# Side-chain choices in a minibinder for a YdhG-like domain-containing protein

The target, a YdhG-like domain-containing protein: MTDKKPFATIDEYISIFPADIQVILEKVRQAIHKAAPEAAETMSYAIPTFDLNGKHVVFFAGWKHHISLYPLPAGDEAFQQAIAHYKRAKGSIQFPLDKPIPYDLVVQIVTLLIKETPEKGS

The starting 69-residue minibinder: ESPLARYRRNLMRIIDLVRRPVKESIARLKREGARRNAGMIRTIQAILGAIEADDRLVTAEQAADAAAQ

Backbone model:
């Protein structure tokens, strides 16, 4: 049974964070939109979600010490080297909040996720 | 209440609200077709793992803050 909806929108989700973290989360959100301008915003599993063609393309979340993106694309060798020093869990990547967030890499990740997701007819 | 304490409390709220629906979604996806849903199950398991790791960190920091008072 769903007890309570945590947040209805990504705006509402971001609003609970400190002001400096809100700026970071908004920039991540905009980087995702840059890579996926037609993606619809939603909330799934109580975290920000972007849908394209009826599928969840990417999730992001803010945590105590990092932000995460889910899932991680395969990419090529250059991409794997670009992410090699970030902590990764199976299927996710973590960007520490005490270091600059690599927004260009976020754009690259989402671009790869779109390319690696097979298109099905609308 | 300090801005950091408010943020920690709100993060705990997110963790509490997410835990059960995520576990229920995993169970449902497995029941409906574990092979067909394997990719989505792995993604949701990664989200659950991150939630549980942060739960331990937030809980430990709340205890440390209370003891320091």
């Amino acid at each position: 049974m769903t007890d309570k909806k945590p947040f209805a929108t990504i705006d509402e989700y971001i609003s609970i964070f400190p002001a400096d973290i809100q700026v970071i989360l908004e920039k991540v959100r905009q980087a995702i939109h840059k890579a996926a301008p037609e993606a619809a915003e939603t909330m799934s599993y109580a975290i920000p979600t972007f849908d394209l063609n009826g599928k969840h393309v990417v999730f992001f979340a803010g945590w105590k010490h990092h932000i995460s993106l889910y899932p991680l694309p395969a990419g090529d060798e250059a991409f794997q080297q670009a992410i090699a020093h970030y902590k990764r869990a199976k299927g996710s990547i973590q960007f520490p909040l005490d270091k600059p967030i690599p927004y260009d890499l976020v754009v690259q990740i989402v671009t790869l996720l779109i390319k690696e997701t097979p298109e099905k007819g609308s | 209440e300090s801005p950091l304490a408010r943020y920690r409390r709100n993060l705990m709220r997110i963790i509490d609200l997410v835990r059960r629906p995520v576990k229920e979604s995993i169970a449902r996806l497995k029941r409906e077709g574990a092979r067909r849903n394997a990719g989505m199950i792995r993604t949701i398991q990664a989200i659950l793992g991150a939630i549980e790791a942060d739960d331990r960190l937030v809980t430990a920091e709340q205890a440390a803050d209370a003891a320091a008072q």

The binder meets the site with two helices. Helix 1 runs past the target's Pro6, Phe7, Ile16, Phe17 and Pro18. Helix 2 crosses target strands bearing Ile47, Phe59 and Tyr70. Both reach the target loops that carry Tyr45, Trp63 and Lys64.

Every structure and outcome here is a computed view of the interface, with nothing measured in a laboratory. Each round starts from the best design so far and is judged against it.

## The Tyr45 loop and the strands beside Trp63

Q: If we change the binder's serine 25 to tyrosine, do we lose predicted affinity?

A: Yes, predicted affinity falls. Ser25, on helix 1, rests against target Tyr45. With tyrosine there, the binder cannot be placed reliably, so we can only infer that the ring fits poorly. Serine stays.

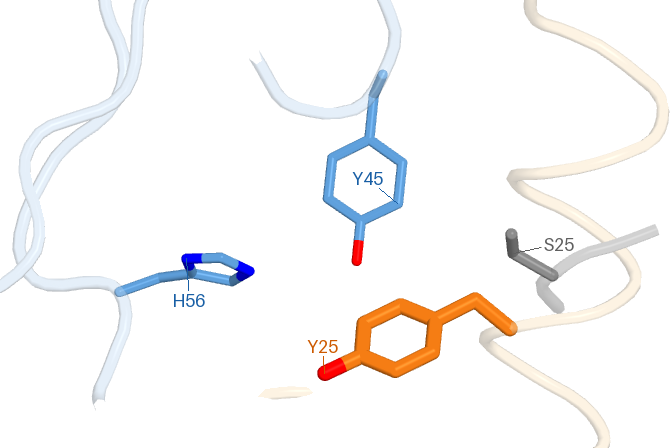
Serine 25 to tyrosine, with the old side chain gray, the new one orange, and target Tyr45 and His56 blue. In every panel, a dashed line is a polar contact in that particular model; a bond that most other predictions lack is treated as absent in the text.

Q: Does alanine 50 to aspartate improve modelled binding, or is it a liability?

A: It improves modelled binding greatly. Ala50, on helix 2, only leans on target Trp63. Aspartate lies against target Trp63 and Tyr70 and hydrogen-bonds to both, as well as to His66, Ser68 and Gln94. Its carboxylate appears to satisfy a polar pocket that a methyl group cannot. Asp50 is carried forward.

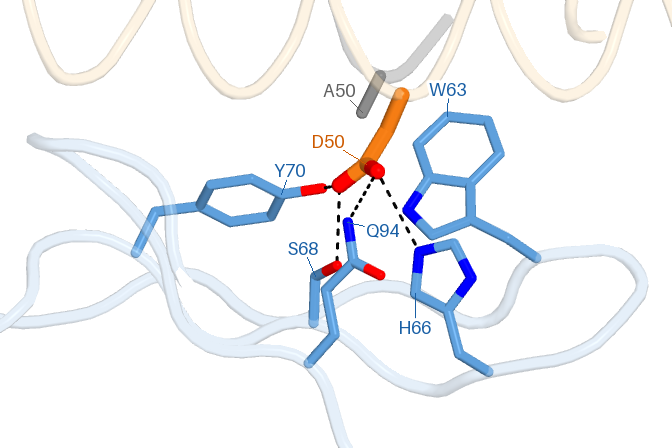
Alanine 50 to aspartate, with target Trp63, His66, Ser68, Tyr70 and Gln94.

Q: True or false: aspartate 50 to threonine strengthens predicted binding.

A: False; predicted binding gets weaker. Threonine still touches target Trp63 and Tyr70, but hydrogen-bonds only to Tyr70. A neutral hydroxyl probably cannot replace the carboxylate's network, so aspartate stays.

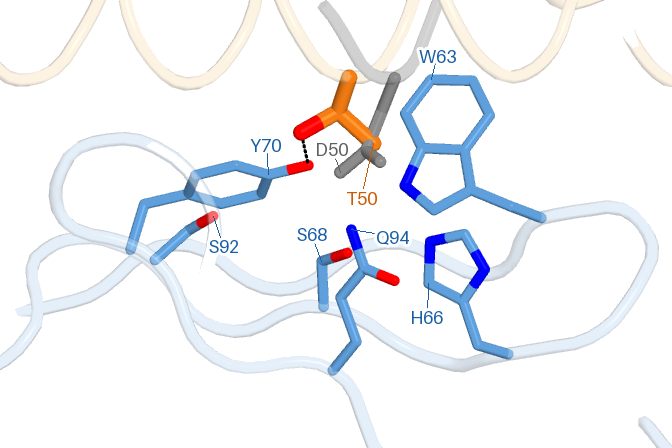
Aspartate 50 to threonine, with target Trp63, His66, Ser68, Tyr70, Ser92 and Gln94.

Q: If we change aspartate 54 to glutamate, do we lose computed affinity?

A: No, computed affinity is about the same. Either acid on helix 2 contacts target Trp63 and Lys64 and hydrogen-bonds to the Lys64 backbone. The extra length seems tolerated, though binder Asp50 loses its bond to target His66. Asp54 remains.

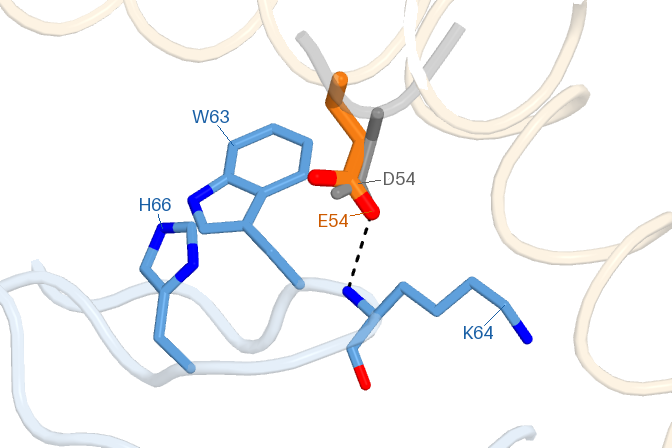
Aspartate 54 to glutamate, with target Trp63, Lys64 and His66.

Q: Is the binder's isoleucine 47 to arginine a predicted improvement or a liability?

A: It is a severe predicted liability. This helix 2 isoleucine nestles against the target's own Ile47 and Tyr70. Arginine leaves no trustworthy arrangement of the complex, plausibly because it forces a long, charged group into a hydrophobic patch. Isoleucine stays.

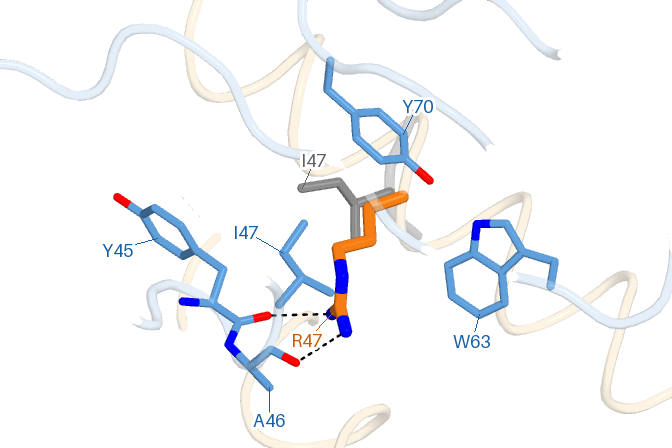
Binder isoleucine 47 to arginine, with target Tyr45, Ala46, Ile47, Trp63 and Tyr70.

Q: True or false: tyrosine 7 to tryptophan, together with aspartate 50 to isoleucine, strengthens modelled binding.

A: False; modelled binding gets much weaker. Beforehand, binder Tyr7 on helix 1 contacts target Phe17 and Pro18, and Asp50 occupies the polar pocket. Afterwards, the binder's placement is uncertain. Isoleucine cannot make aspartate's hydrogen bonds, but neither substitution can be blamed alone. Both are dropped.

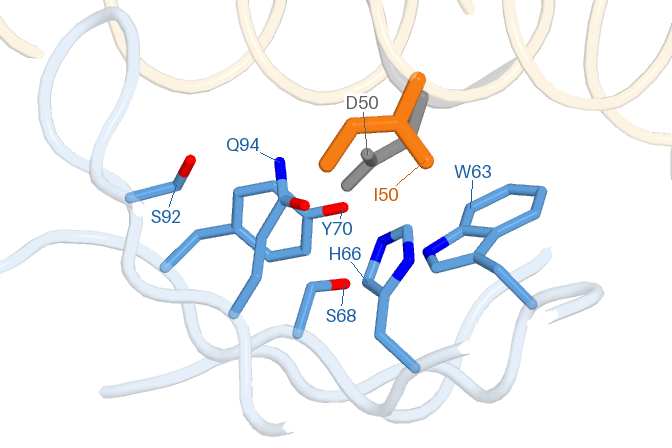
Aspartate 50 to isoleucine, with target Trp63, His66, Ser68, Tyr70, Ser92 and Gln94.

## The target's N-terminal region and the Lys64 loop

Q: If we change leucine 17 to proline, is affinity expected to fall?

A: Yes, it is expected to fall. Binder Leu17 sits against target Pro6, whereas proline only grazes Lys4, Lys5 and Pro6. Binder Leu11 and Ser25 also lose contact with target Lys64 and Tyr45, respectively. Proline lacks a backbone amide hydrogen and may distort helix 1. Leucine stays.

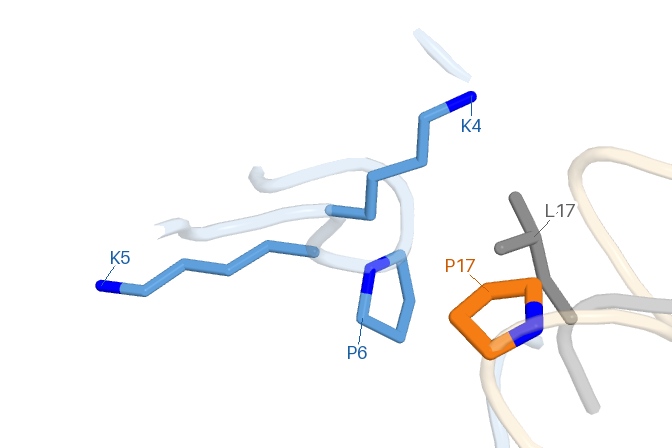
Leucine 17 to proline, with target Lys4, Lys5 and Pro6.

Q: Does glutamate 61 to isoleucine help predicted binding, or hurt it?

A: It hurts predicted binding badly. Glu61, on helix 2, forms a salt bridge with target Lys64. Isoleucine hardly reaches that lysine, and binder Leu11 loses contact with it too. The missing charge pair is the likely cause, and Glu61 is retained.

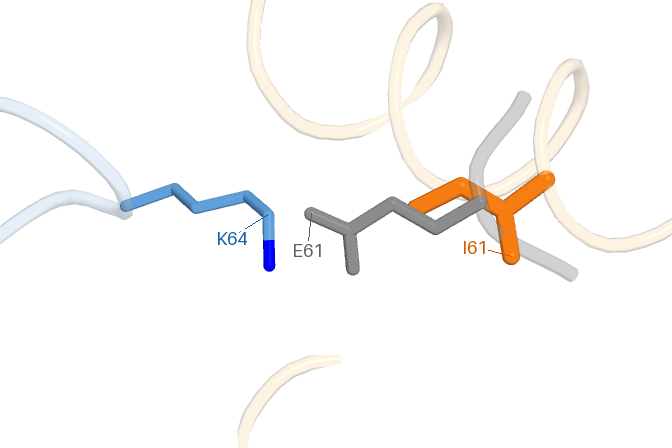
Glutamate 61 to isoleucine, with target Lys64.

Q: True or false: tyrosine 7 to histidine strengthens computed binding.

A: True, computed binding improves. Both rings lie against target Phe17 and Pro18. Elsewhere, binder Leu11 gains target Trp63 and binder Leu17 gains target Phe7, while binder Leu57 leaves target His65. The smaller ring may let helix 1 settle more snugly. His7 joins Asp50 in the best design so far.

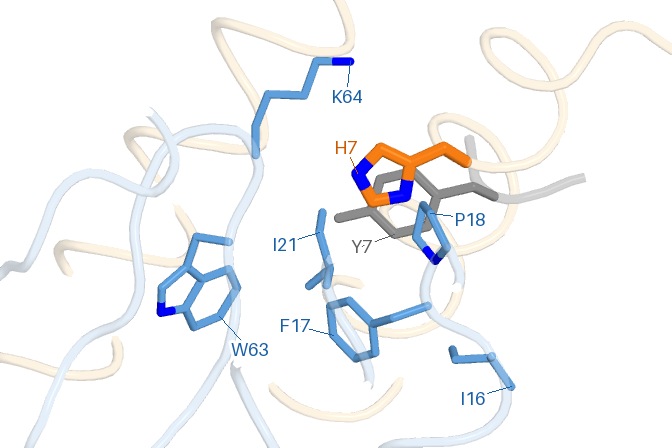
Tyrosine 7 to histidine, with target Ile16, Phe17, Pro18, Ile21, Trp63 and Lys64.

Q: If we change aspartate 54 to tyrosine, do we lose predicted affinity?

A: Yes, predicted affinity falls sharply. Tyrosine still meets target Trp63 and Lys64 but gives up the hydrogen bond to the Lys64 backbone, and binder Arg13 and Leu17 lose target Phe7. Glutamate keeps that bond and is tolerated, which suggests the bond matters. Asp54 stays.

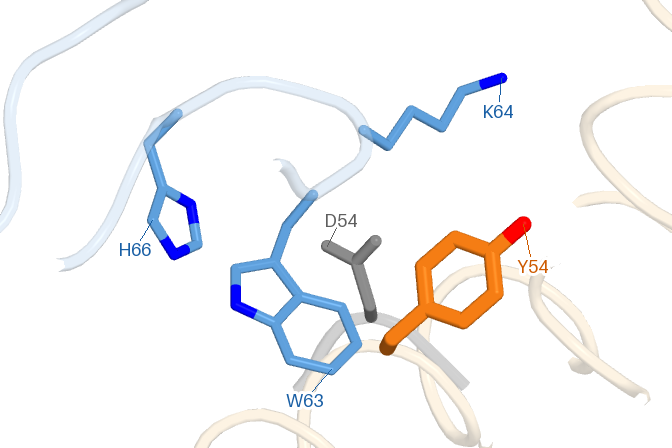
Aspartate 54 to tyrosine, with target Trp63, Lys64 and His66.

Q: Does asparagine 10 to phenylalanine improve modelled binding, or is it a liability?

A: It is a modelled liability. Asn10, on helix 1, touches target Ile16 and hydrogen-bonds to its backbone. Phenylalanine spreads across target Ile16, Phe17 and Pro18, but the wider contact apparently does not repay the lost bond. Asparagine remains.

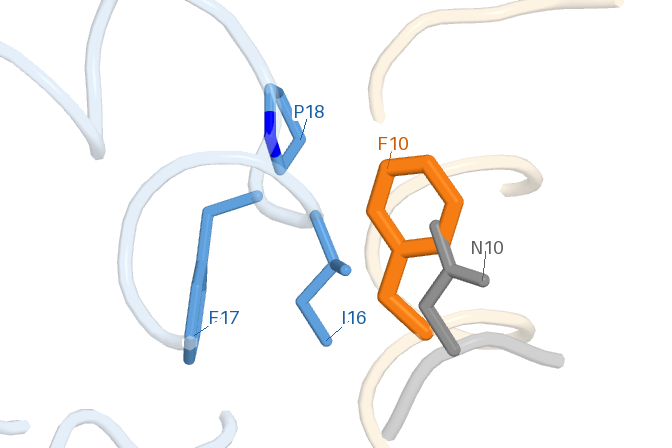
Asparagine 10 to phenylalanine, with target Ile16, Phe17 and Pro18.

## Around the rings of target Tyr45 and Trp63

Q: True or false: serine 25 to glutamate, with isoleucine 51 to valine, strengthens predicted binding.

A: True, predicted binding improves. Glu25 keeps serine's contact with target Tyr45 and adds a hydrogen bond to it. On helix 2, Val51 touches target Trp63 as isoleucine does. The new bond is a plausible contributor, but the substitutions arrive together and cannot be credited separately. Both are carried forward.

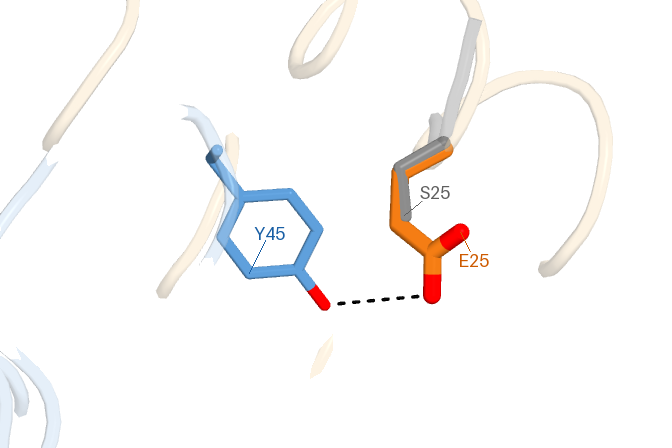
Serine 25 to glutamate, with target Tyr45.

Q: If we change leucine 4 to glutamine and aspartate 50 to methionine, do we lose computed affinity?

A: Yes, computed affinity falls. Leu4, on helix 1, only brushes target Lys64, and glutamine finds no lasting partner. Met50 lies against target Trp63 and Gln94 without any of aspartate's hydrogen bonds. That loss is the likelier cause, though this round does not isolate it. Neither substitution is kept.

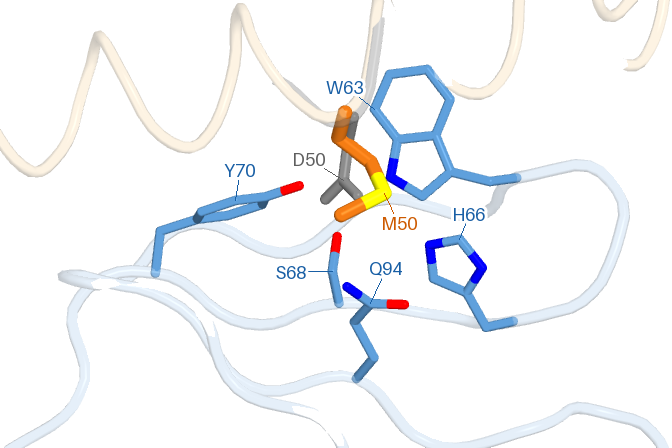
Aspartate 50 to methionine, with target Trp63, His66, Ser68, Tyr70 and Gln94.

Q: With Glu25 and Val51 now in the binder, does aspartate 54 to tyrosine help or hurt predicted binding?

A: It hurts predicted binding again, though less severely. Tyrosine touches target Lys64 but loses both the backbone hydrogen bond and the Trp63 contact. New contacts from binder Ile15 to target Trp63 and binder Leu57 to target Lys64 seem not to compensate. Asp54 stays.

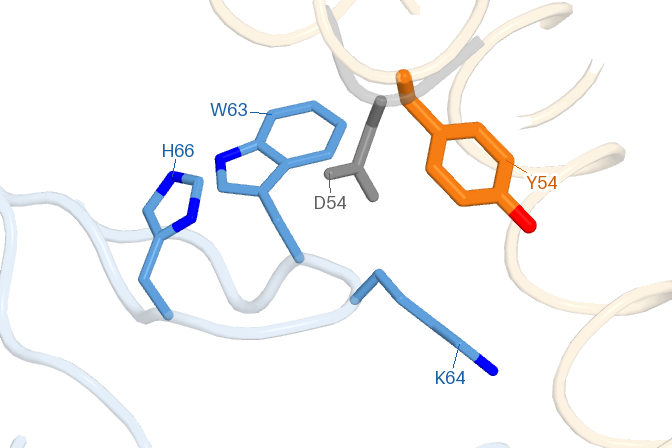
Aspartate 54 to tyrosine, beside target Trp63, Lys64 and His66.

Q: True or false: isoleucine 44 to leucine strengthens modelled binding.

A: False; modelled binding is essentially unchanged. Either isomer on helix 2 offers target Tyr45 a similar hydrophobic surface. Binder Met40 gains contact with that ring while Glu25 loses its hydrogen bond to it, perhaps an even trade. Ile44 remains.

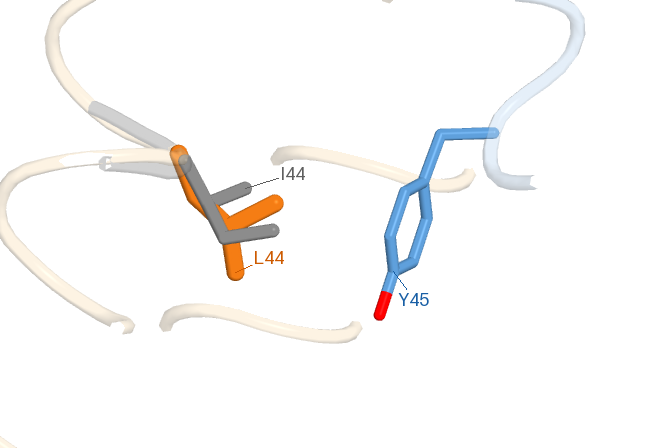
Isoleucine 44 to leucine, with target Tyr45.

## The edges of the site

Q: If we change glutamate 25 to arginine and leucine 57 to alanine, do we lose predicted affinity?

A: No, predicted affinity is roughly kept. Arg25 touches and hydrogen-bonds to target Tyr45 as glutamate does, suggesting that reach and polarity matter more here than the sign of the charge. On helix 2, Leu57 only skims target His65, and alanine skims Lys64 and His65. Neither substitution is adopted.

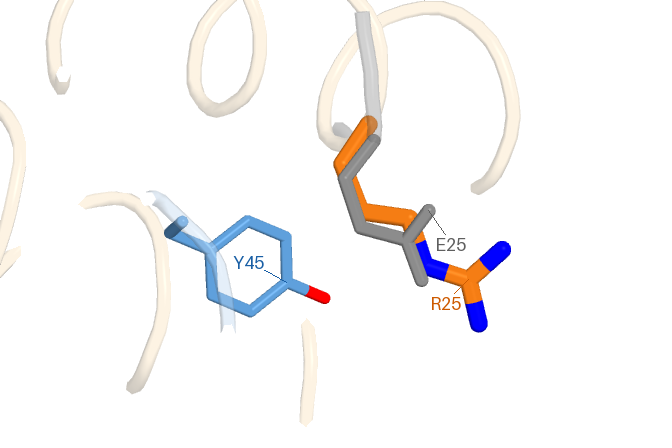
Glutamate 25 to arginine, with target Tyr45.

Q: Do arginine 42 to threonine and glutamate 61 to aspartate improve computed binding, or are they a liability?

A: Neither; the pair is computed to be neutral. Position 42, on helix 2, contacts target Lys90 with either side chain. Asp61 rests against target Lys64 and preserves the salt bridge, so a shorter acid appears sufficient. The best design so far is unchanged.

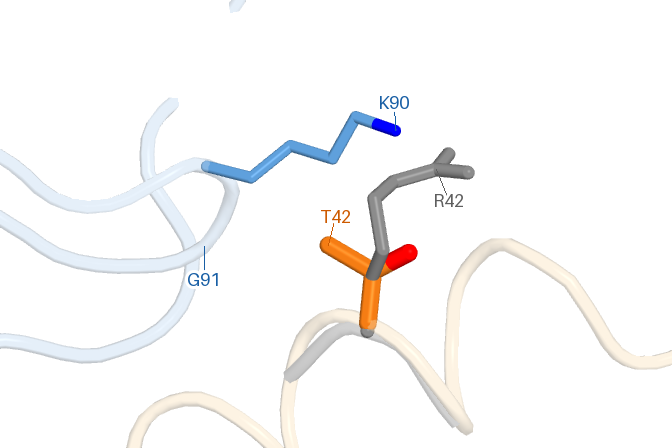
Arginine 42 to threonine, with target Lys90 and Gly91.

## The whole interface

The best design overall carries His7, Glu25, Asp50 and Val51, and is predicted to bind far better than the start.

Its sequence: ESPLARHRRNLMRIIDLVRRPVKEEIARLKREGARRNAGMIRTIQAILGDVEADDRLVTAEQAADAAAQ

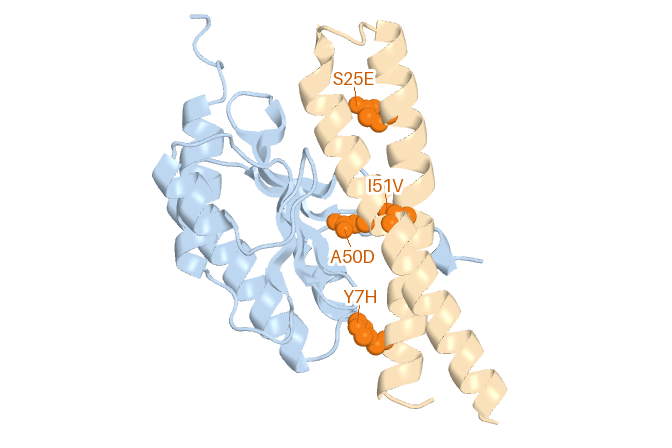
The final complex, with the target pale blue, the binder pale orange, and side chains that differ from the start as orange spheres.

The predictions favor acids along binder helix 2: aspartate at 50 for the polar pocket between target Trp63 and Tyr70, an acid at 54 for the target Lys64 backbone, and an acid at 61 for that lysine's charge. Beside them, aliphatic side chains at binder positions 44, 47 and 51 suit the target's aromatic rings.

On helix 1, they favor histidine over tyrosine at 7, asparagine at 10, leucine at 17, and probably a long polar side chain at 25 that can hydrogen-bond to target Tyr45. They disfavor proline at 17, tyrosine at 25, arginine at 47, and trading the hydrogen bonds or salt bridge at 10, 50, 54 or 61 for hydrophobic bulk.